The starting design was a 77-residue helical minibinder set against a winged helix DNA-binding domain-containing protein from Polynucleobacter.

The target: MGNTYLRFFRLMSAINNPAFPTLDDTSRKILEVVSAEAYLSNRYLTVKQLIEMNALGSKANLHSRLLGLVESGYIKLVPQSDARYKDIIPTAKTKKYFDTLSKAIKKSLEA

The starting binder: MTRAERLEAKIREIVEELKEKQPPELVEQAESLLNLFKFMVRQMKEAGKSEDEIGYFAVKYAMAFVLLVEMLIEEYN

Co-folded model of the target and the binder:
């Protein structure tokens, strides 16, 4: 029986410091939050809600990185019925990104 | 509800699902991590951390929790 807390903190460390990141830190944070809302909480963040999360970065930097994620195909922006608000919807590419990362983390912990 | 509260509810939901299909030793480990989550969120609130900071911590915690549960299920099955 392994130590649950030790294994958990190793997973936390690996998530915070991915062995081979394909995205800059701010873009990864955006995807993490957007994906947790969509996949774990069954709701979408709006663009406004995301760029106001100052713990992740400045509004300007968050907005710039968000648009880069749209261009790269990780997310879509879909207007709500009130078009002033746009939902951030992760694509299959985002799911694949996290599946690949999870697989790499599990493999690294086998050693 | 805050992001941390929504993610706590999701972690609790997973723990309840585990009780139906998994051995008690796995469930006990998952429950311990739920309790640790609640403890750490409380400590961050008492330290004056912002809702955004606590919410982002909760995201990372939930990611690690889901991954560990997947690993435990594979080990027990």
């Amino acid at each position: 029986m392994g130590n649950t807390y030790l294994r958990f903190f190793r997973l936390m460390s690996a998530i915070n410091n991915p062995a081979f990141p394909t995205l800059d830190d701010t873009s990864r944070k955006i995807l993490e939050v957007v994906s947790a809302e969509a996949y774990l909480s069954n709701r979408y963040l709006t663009v406004k809600q995301l760029i106001e999360m100052n713990a992740l970065g400045s509004k300007a930097n968050l907005h710039s990185r968000l648009l880069g994620l749209v261009e790269s195909g990780y997310i879509k922006l879909v207007p709500q019925s009130d078009a002033r608000y746009k939902d951030i919807i992760p694509t299959a590419k985002t799911k694949k990104y996290f599946d690949t990362l999870s697989k790499a983390i599990k493999k690294s912990l086998e050693a | 509800m805050t992001r941390a509260e929504r993610l706590e509810a999701k972690i609790r939901e997973i723990v309840e699902e585990l009780k139906e299909k998994q051995p008690p030793e796995l469930v006990e480990q998952a429950e311990s991590l739920l309790n640790l989550f609640k403890f750490m969120v409380r400590q961050m609130k008492e330290a004056g951390k912002s809702e955004d900071e606590i919410g982002y911590f909760a995201v990372k915690y939930a990611m690690a929790f889901v991954l560990l549960v997947e690993m435990l299920i594979e080990e027990y099955n």

The binder's third helix supplied most of the interface. It lay along a largely nonpolar surface that included the target's Phe8, Leu11, Met12 and Val33, with salt bridges to the target's Arg7, Glu32 and Lys106. The first helix reached the target around Glu37 and Leu40, while the second covered Thr4, Tyr5 and Phe8.

The structures and binding effects described here all came from a prediction model, so they are plausible estimates rather than measurements. Each mutant was built on, and compared with, the best design up to that point, called the parent.

The first mutant had leucine in place of Arg3, in the binder's first helix, and serine in place of Asp52, in its third. Predicted affinity was higher. Arg3 had formed a salt bridge with the target's Glu37 and rested against Val33 and Met53, whereas leucine only touched Glu37. Ser52 kept the aspartate's contact with Met53 and its hydrogen bond to the backbone of Asn54, and added a bond to the backbone of Ala55. A small, neutral hydroxyl may suit that stretch of target backbone, but the edits came together and neither could be given the credit. Both were carried forward.

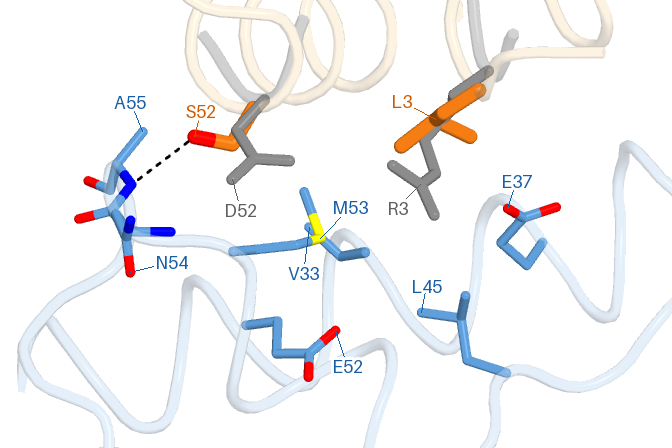
Leucine in place of Arg3 and serine in place of Asp52 near the target's Val33, Glu37, Met53, Asn54 and Ala55, with old side chains in gray, new ones in orange and target residues in blue. Each close-up shows one of several predicted models, with close polar atoms joined by dashes; the description keeps to bonds found in a majority of the models.

Phenylalanine in place of Leu68, in the third helix, was computed to be favorable. The ring retained leucine's contacts with the target's Arg7, Phe8 and Leu11 and also reached Thr4, while the binder's Glu74 picked up a salt bridge to Lys106. A broad aromatic side chain probably covered this part of the target's first helix more fully. This mutant became the parent.

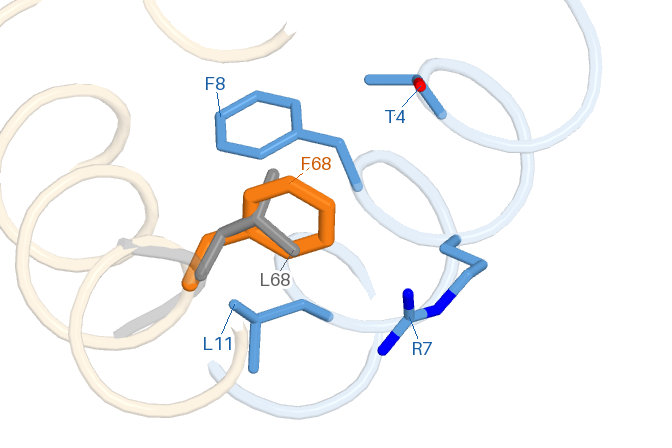
Phenylalanine in place of Leu68, with the target's Thr4, Arg7, Phe8 and Leu11.

Leucine in place of Glu53 and glutamate in place of Leu67, both in the third helix, made up the next mutant. Its predicted affinity was far lower. Position 53 lay against the target's Ala55 either way. Leu67 had nestled among Leu11, Ile105 and Lys106; glutamate lost Ile105 but gained a hydrogen bond to Ser102 and a salt bridge to Lys106. Those bonds may not have repaid the cost of taking a charge out of water and setting it beside Leu11, although the edit at 53 could also have contributed. Neither edit was kept.

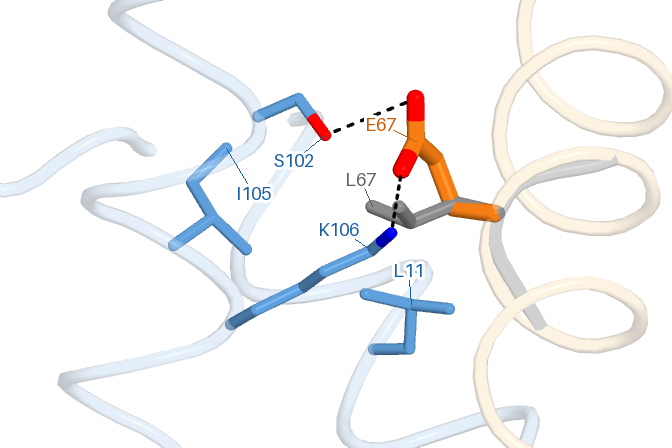
Glutamate in place of Leu67, with the target's Leu11, Ser102, Ile105 and Lys106.

In the second helix, asparagine in place of Gln29 was paired with valine in place of Leu33. Predicted binding was essentially unchanged. The shorter amide still hydrogen-bonded to the target's Thr4. Valine gave up leucine's contacts with Thr4 and Tyr5 but stayed on Phe8, suggesting that a nonpolar group against that ring might be enough. The parent stayed as it was.

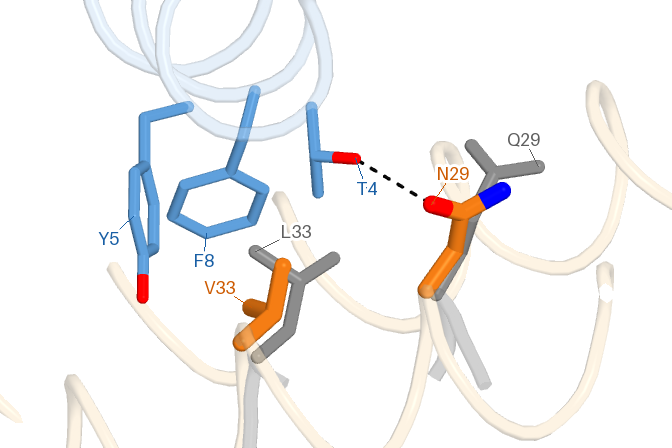
Asparagine in place of Gln29 and valine in place of Leu33, with the target's Thr4, Tyr5 and Phe8.

Leucine in place of Phe65, in the third helix, was predicted to be neutral. Both side chains only grazed the target's Phe8, so there was probably little at the interface to gain or lose. The edit was not adopted.

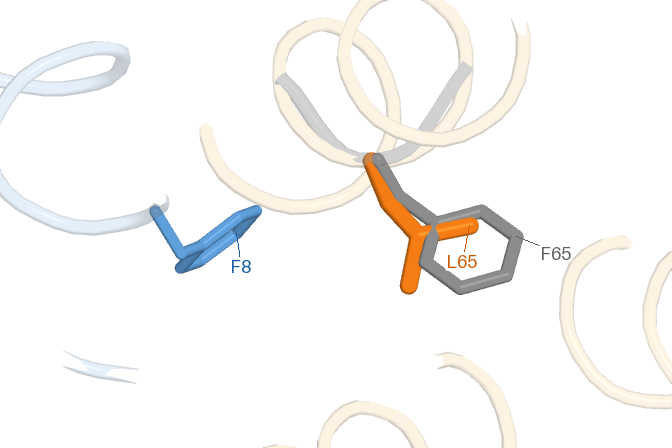
Leucine in place of Phe65, with the target's Phe8.

With valine in place of Leu67, predicted affinity stayed about level. Valine held on to the target's Leu11 and Lys106 but no longer reached Ile105, and the binder's Met71 gained a contact with Leu109. The site seemed to accept a smaller side chain that was still nonpolar. Leucine remained in the parent.

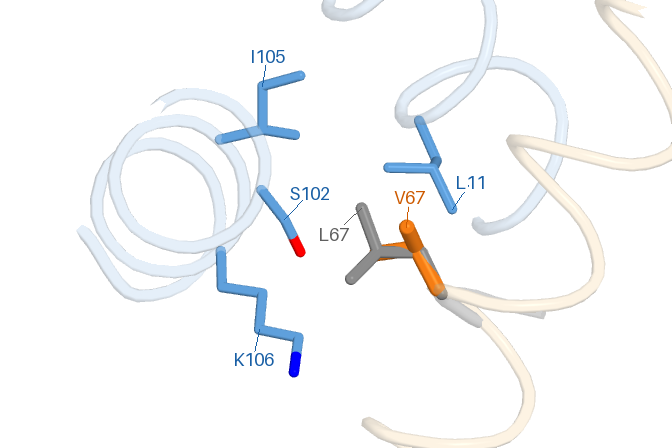
Valine in place of Leu67, with the target's Leu11, Ser102, Ile105 and Lys106.

The mutant with aspartate in place of Leu7, in the first helix, was expected to be a much weaker binder. Leucine had sat against the target's Leu40, while aspartate lost that contact and merely brushed Ser41. A short, charged side chain is a poor cover for a leucine, and aspartate also tends to destabilize the middle of a helix. Either effect could have contributed, and the edit was dropped.

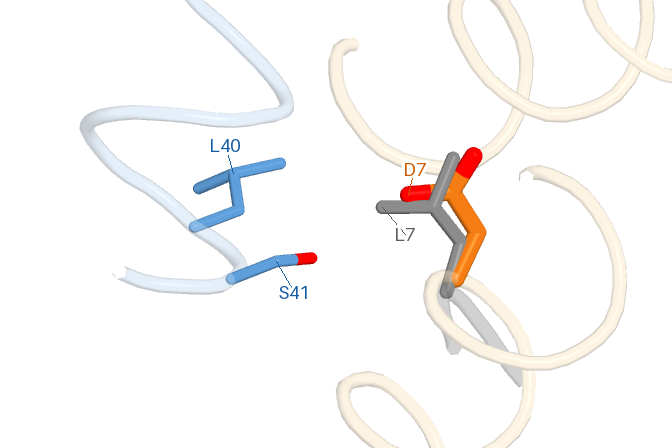
Aspartate in place of Leu7, with the target's Leu40 and Ser41.

Alanine in place of Leu36, in the second helix, left predicted binding about the same. Leucine had touched the target's Tyr5 and Phe9, and alanine reached only Tyr5. However, the binder's Met40 now met Phe9, and the backbone of its Ser32 formed a hydrogen bond to Tyr5. These neighbors may have made up for the missing bulk. The parent was retained.

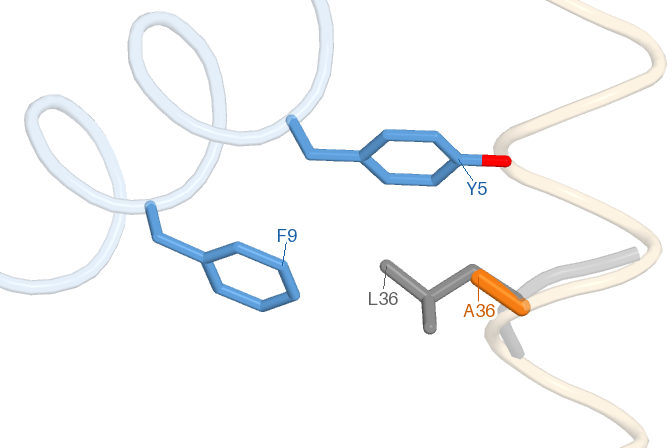
Alanine in place of Leu36, with the target's Tyr5 and Phe9.

Glutamine in place of Leu33 was predicted to be deleterious. Of leucine's target partners, Thr4, Tyr5 and Phe8, it kept only Phe8, and some neighboring packing on Tyr5 and Phe9 disappeared too. Valine had been reduced to the same partner without an evident penalty, albeit alongside another edit. The likelier problem was therefore a polar amide against the aromatic ring. Leucine stayed.

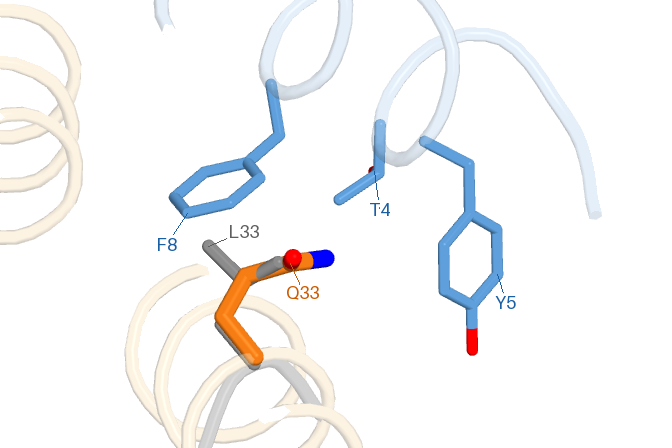
Glutamine in place of Leu33, with the target's Thr4, Tyr5 and Phe8.

Another mutant combined tyrosine in place of Lys10, in the first helix, with isoleucine in place of Glu74, near the end of the third. Predicted binding was reduced. Tyrosine leaned on the target's Leu40 as lysine had. Isoleucine could not replace glutamate's salt bridge to Lys106 and found no lasting partner, while the binder's Leu67 slipped away from Ile105 and Lys106. The loosening around Lys106 was a plausible cause, but the edits were not tested separately. Both were discarded.

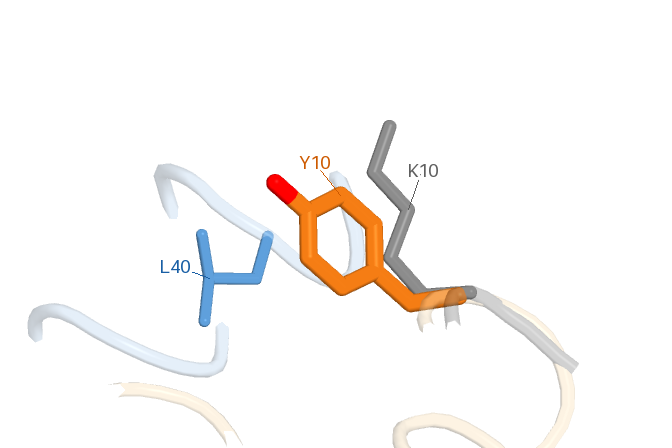
Tyrosine in place of Lys10, with the target's Leu40.

For leucine in place of Ala64, in the middle of the third helix, predicted affinity was lower. Alanine had fitted against the target's Phe8, Leu11 and Met12. Leucine touched these and Ile15 as well, but the binder's Lys60 lost its packing on Ile15 and Asn16 and its hydrogen bond to the Ile15 backbone. The larger side chain may have acted as a wedge where the helices needed to lie close. Alanine was kept.

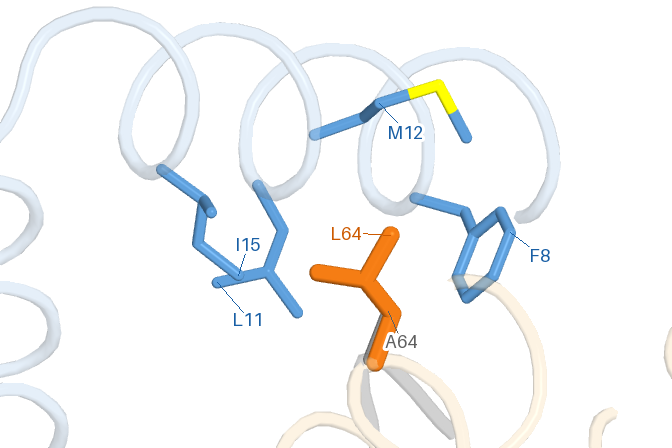
Leucine in place of Ala64, with the target's Phe8, Leu11, Met12 and Ile15.

Tryptophan in place of Tyr56, earlier in the same helix, was computed to be strongly unfavorable. Tyrosine had packed against the target's Lys29, Val33 and Leu56 while hydrogen-bonding to Glu32. Tryptophan kept Lys29 and Leu56 but lost both Val33 and the hydrogen bond, and the binder's Lys60 again gave up contacts with Ile15 and Asn16. The site appeared to suit tyrosine's narrower ring and terminal hydroxyl, which the bulkier indole could not mimic. The parent did not change.

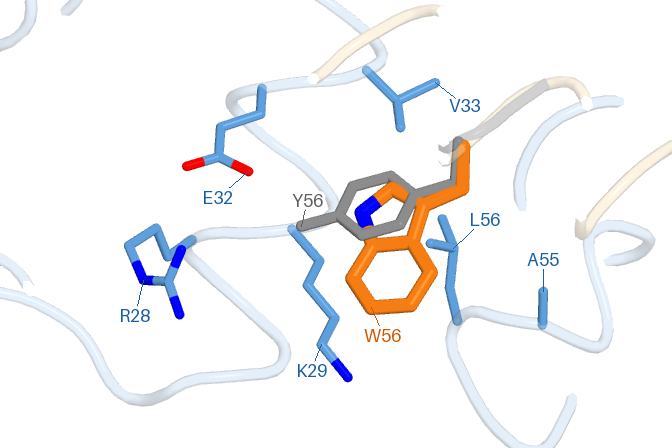
Tryptophan in place of Tyr56, with the target's Lys29, Glu32, Val33 and Leu56.

Histidine in place of Leu33 gave a mutant expected to be a weaker binder. It touched the target's Thr4, Tyr5 and Phe8 just as leucine had, though some packing elsewhere shifted. Together with the glutamine and valine mutants, this suggested that being nonpolar mattered more here than reaching every neighbor. The edit was set aside.

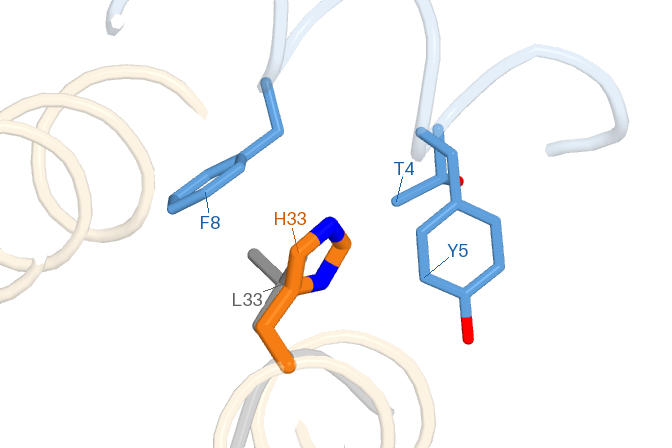
Histidine in place of Leu33, with the target's Thr4, Tyr5 and Phe8.

With histidine in place of Phe68, predicted binding was reduced. The new ring met the same target residues, Thr4, Arg7, Phe8 and Leu11, while the binder's Leu33 lost Thr4 and its Leu36 lost Tyr5. Imidazole is smaller and more polar than a phenyl ring, and was probably a poorer match for Phe8 and Leu11. Phenylalanine remained.

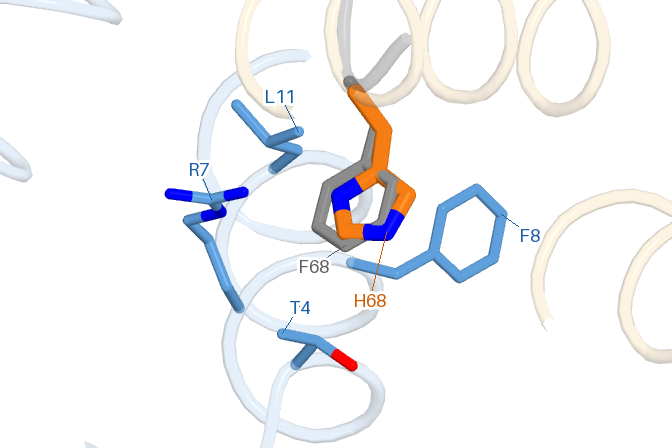
Histidine in place of Phe68, with the target's Thr4, Arg7, Phe8 and Leu11.

Tyrosine in place of Phe68 was predicted to be neutral. It too preserved the contacts with the target's Thr4, Arg7, Phe8 and Leu11. The shared six-membered ring seemed to be what counted, with the hydroxyl tolerated but bringing no clear advantage. The parent kept phenylalanine.

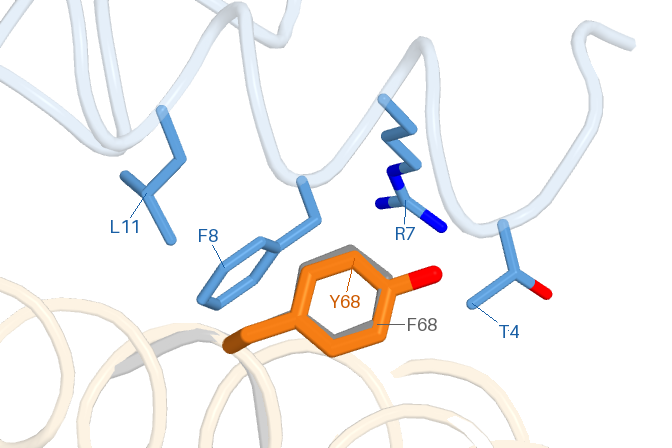
Tyrosine in place of Phe68, with the target's Thr4, Arg7, Phe8 and Leu11.

Methionine in place of Leu3, near the start of the first helix, was predicted to be beneficial. Leucine had touched only the target's Glu37, whereas methionine also reached Val33, Leu45 and Met53. Its longer, flexible chain apparently recovered the reach of the original arginine while offering those residues an uncharged partner. Farther away, the binder's Met71 gained contacts with Leu11 and Leu109, and Lys60 let go of Ile15. This edit was kept.

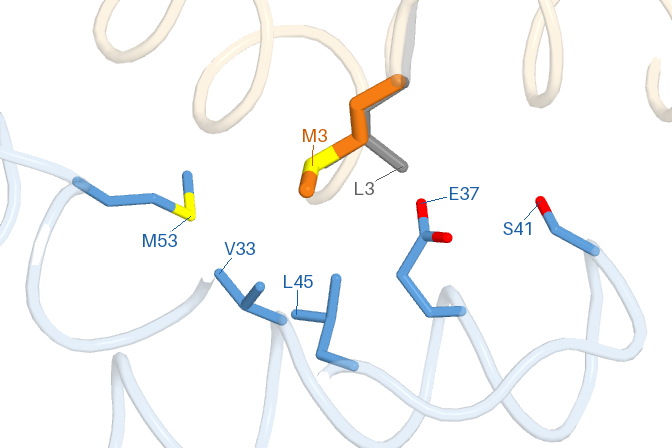
Methionine in place of Leu3, with the target's Val33, Glu37, Leu45 and Met53.

That mutant was the best design overall, with methionine in place of Arg3, serine in place of Asp52 and phenylalanine in place of Leu68. Its predicted affinity was far higher than that of the starting design, and its interface was modelled with confidence.

The final binder: MTMAERLEAKIREIVEELKEKQPPELVEQAESLLNLFKFMVRQMKEAGKSESEIGYFAVKYAMAFVLFVEMLIEEYN

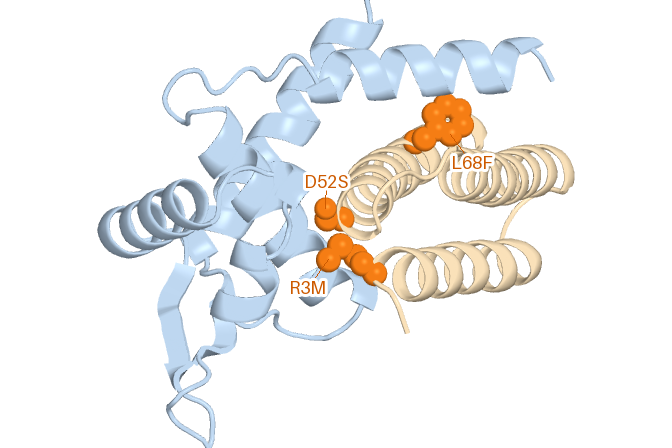
The final complex, with the target in pale blue, the binder in pale orange and the side chains that differ from the start as orange spheres.

Against this target, the predictions favored nonpolar side chains sized to each site. On the surface around the target's Phe8 and Leu11, that meant phenylalanine or tyrosine at binder position 68, a small alanine at 64, and leucine or valine at 33 and 67. Around the target's Val33 and Leu40, it meant a long, flexible methionine at binder position 3 and leucine at 7. Binder positions 36 and 65 tolerated smaller residues.

The favored polar contacts included the hydrogen bond from the binder's Tyr56 to the target's Glu32. Serine at binder position 52, facing target backbone, and glutamate at 74, facing the target's Lys106, also belonged to the best design, though neither was tested alone.

The predictions argued against extra bulk at binder positions 56 and 64, polar residues at 33, histidine at 68, and a negative charge at 7 and probably at 67. Added contacts were not enough in themselves when a side chain's size or polarity suited the site poorly.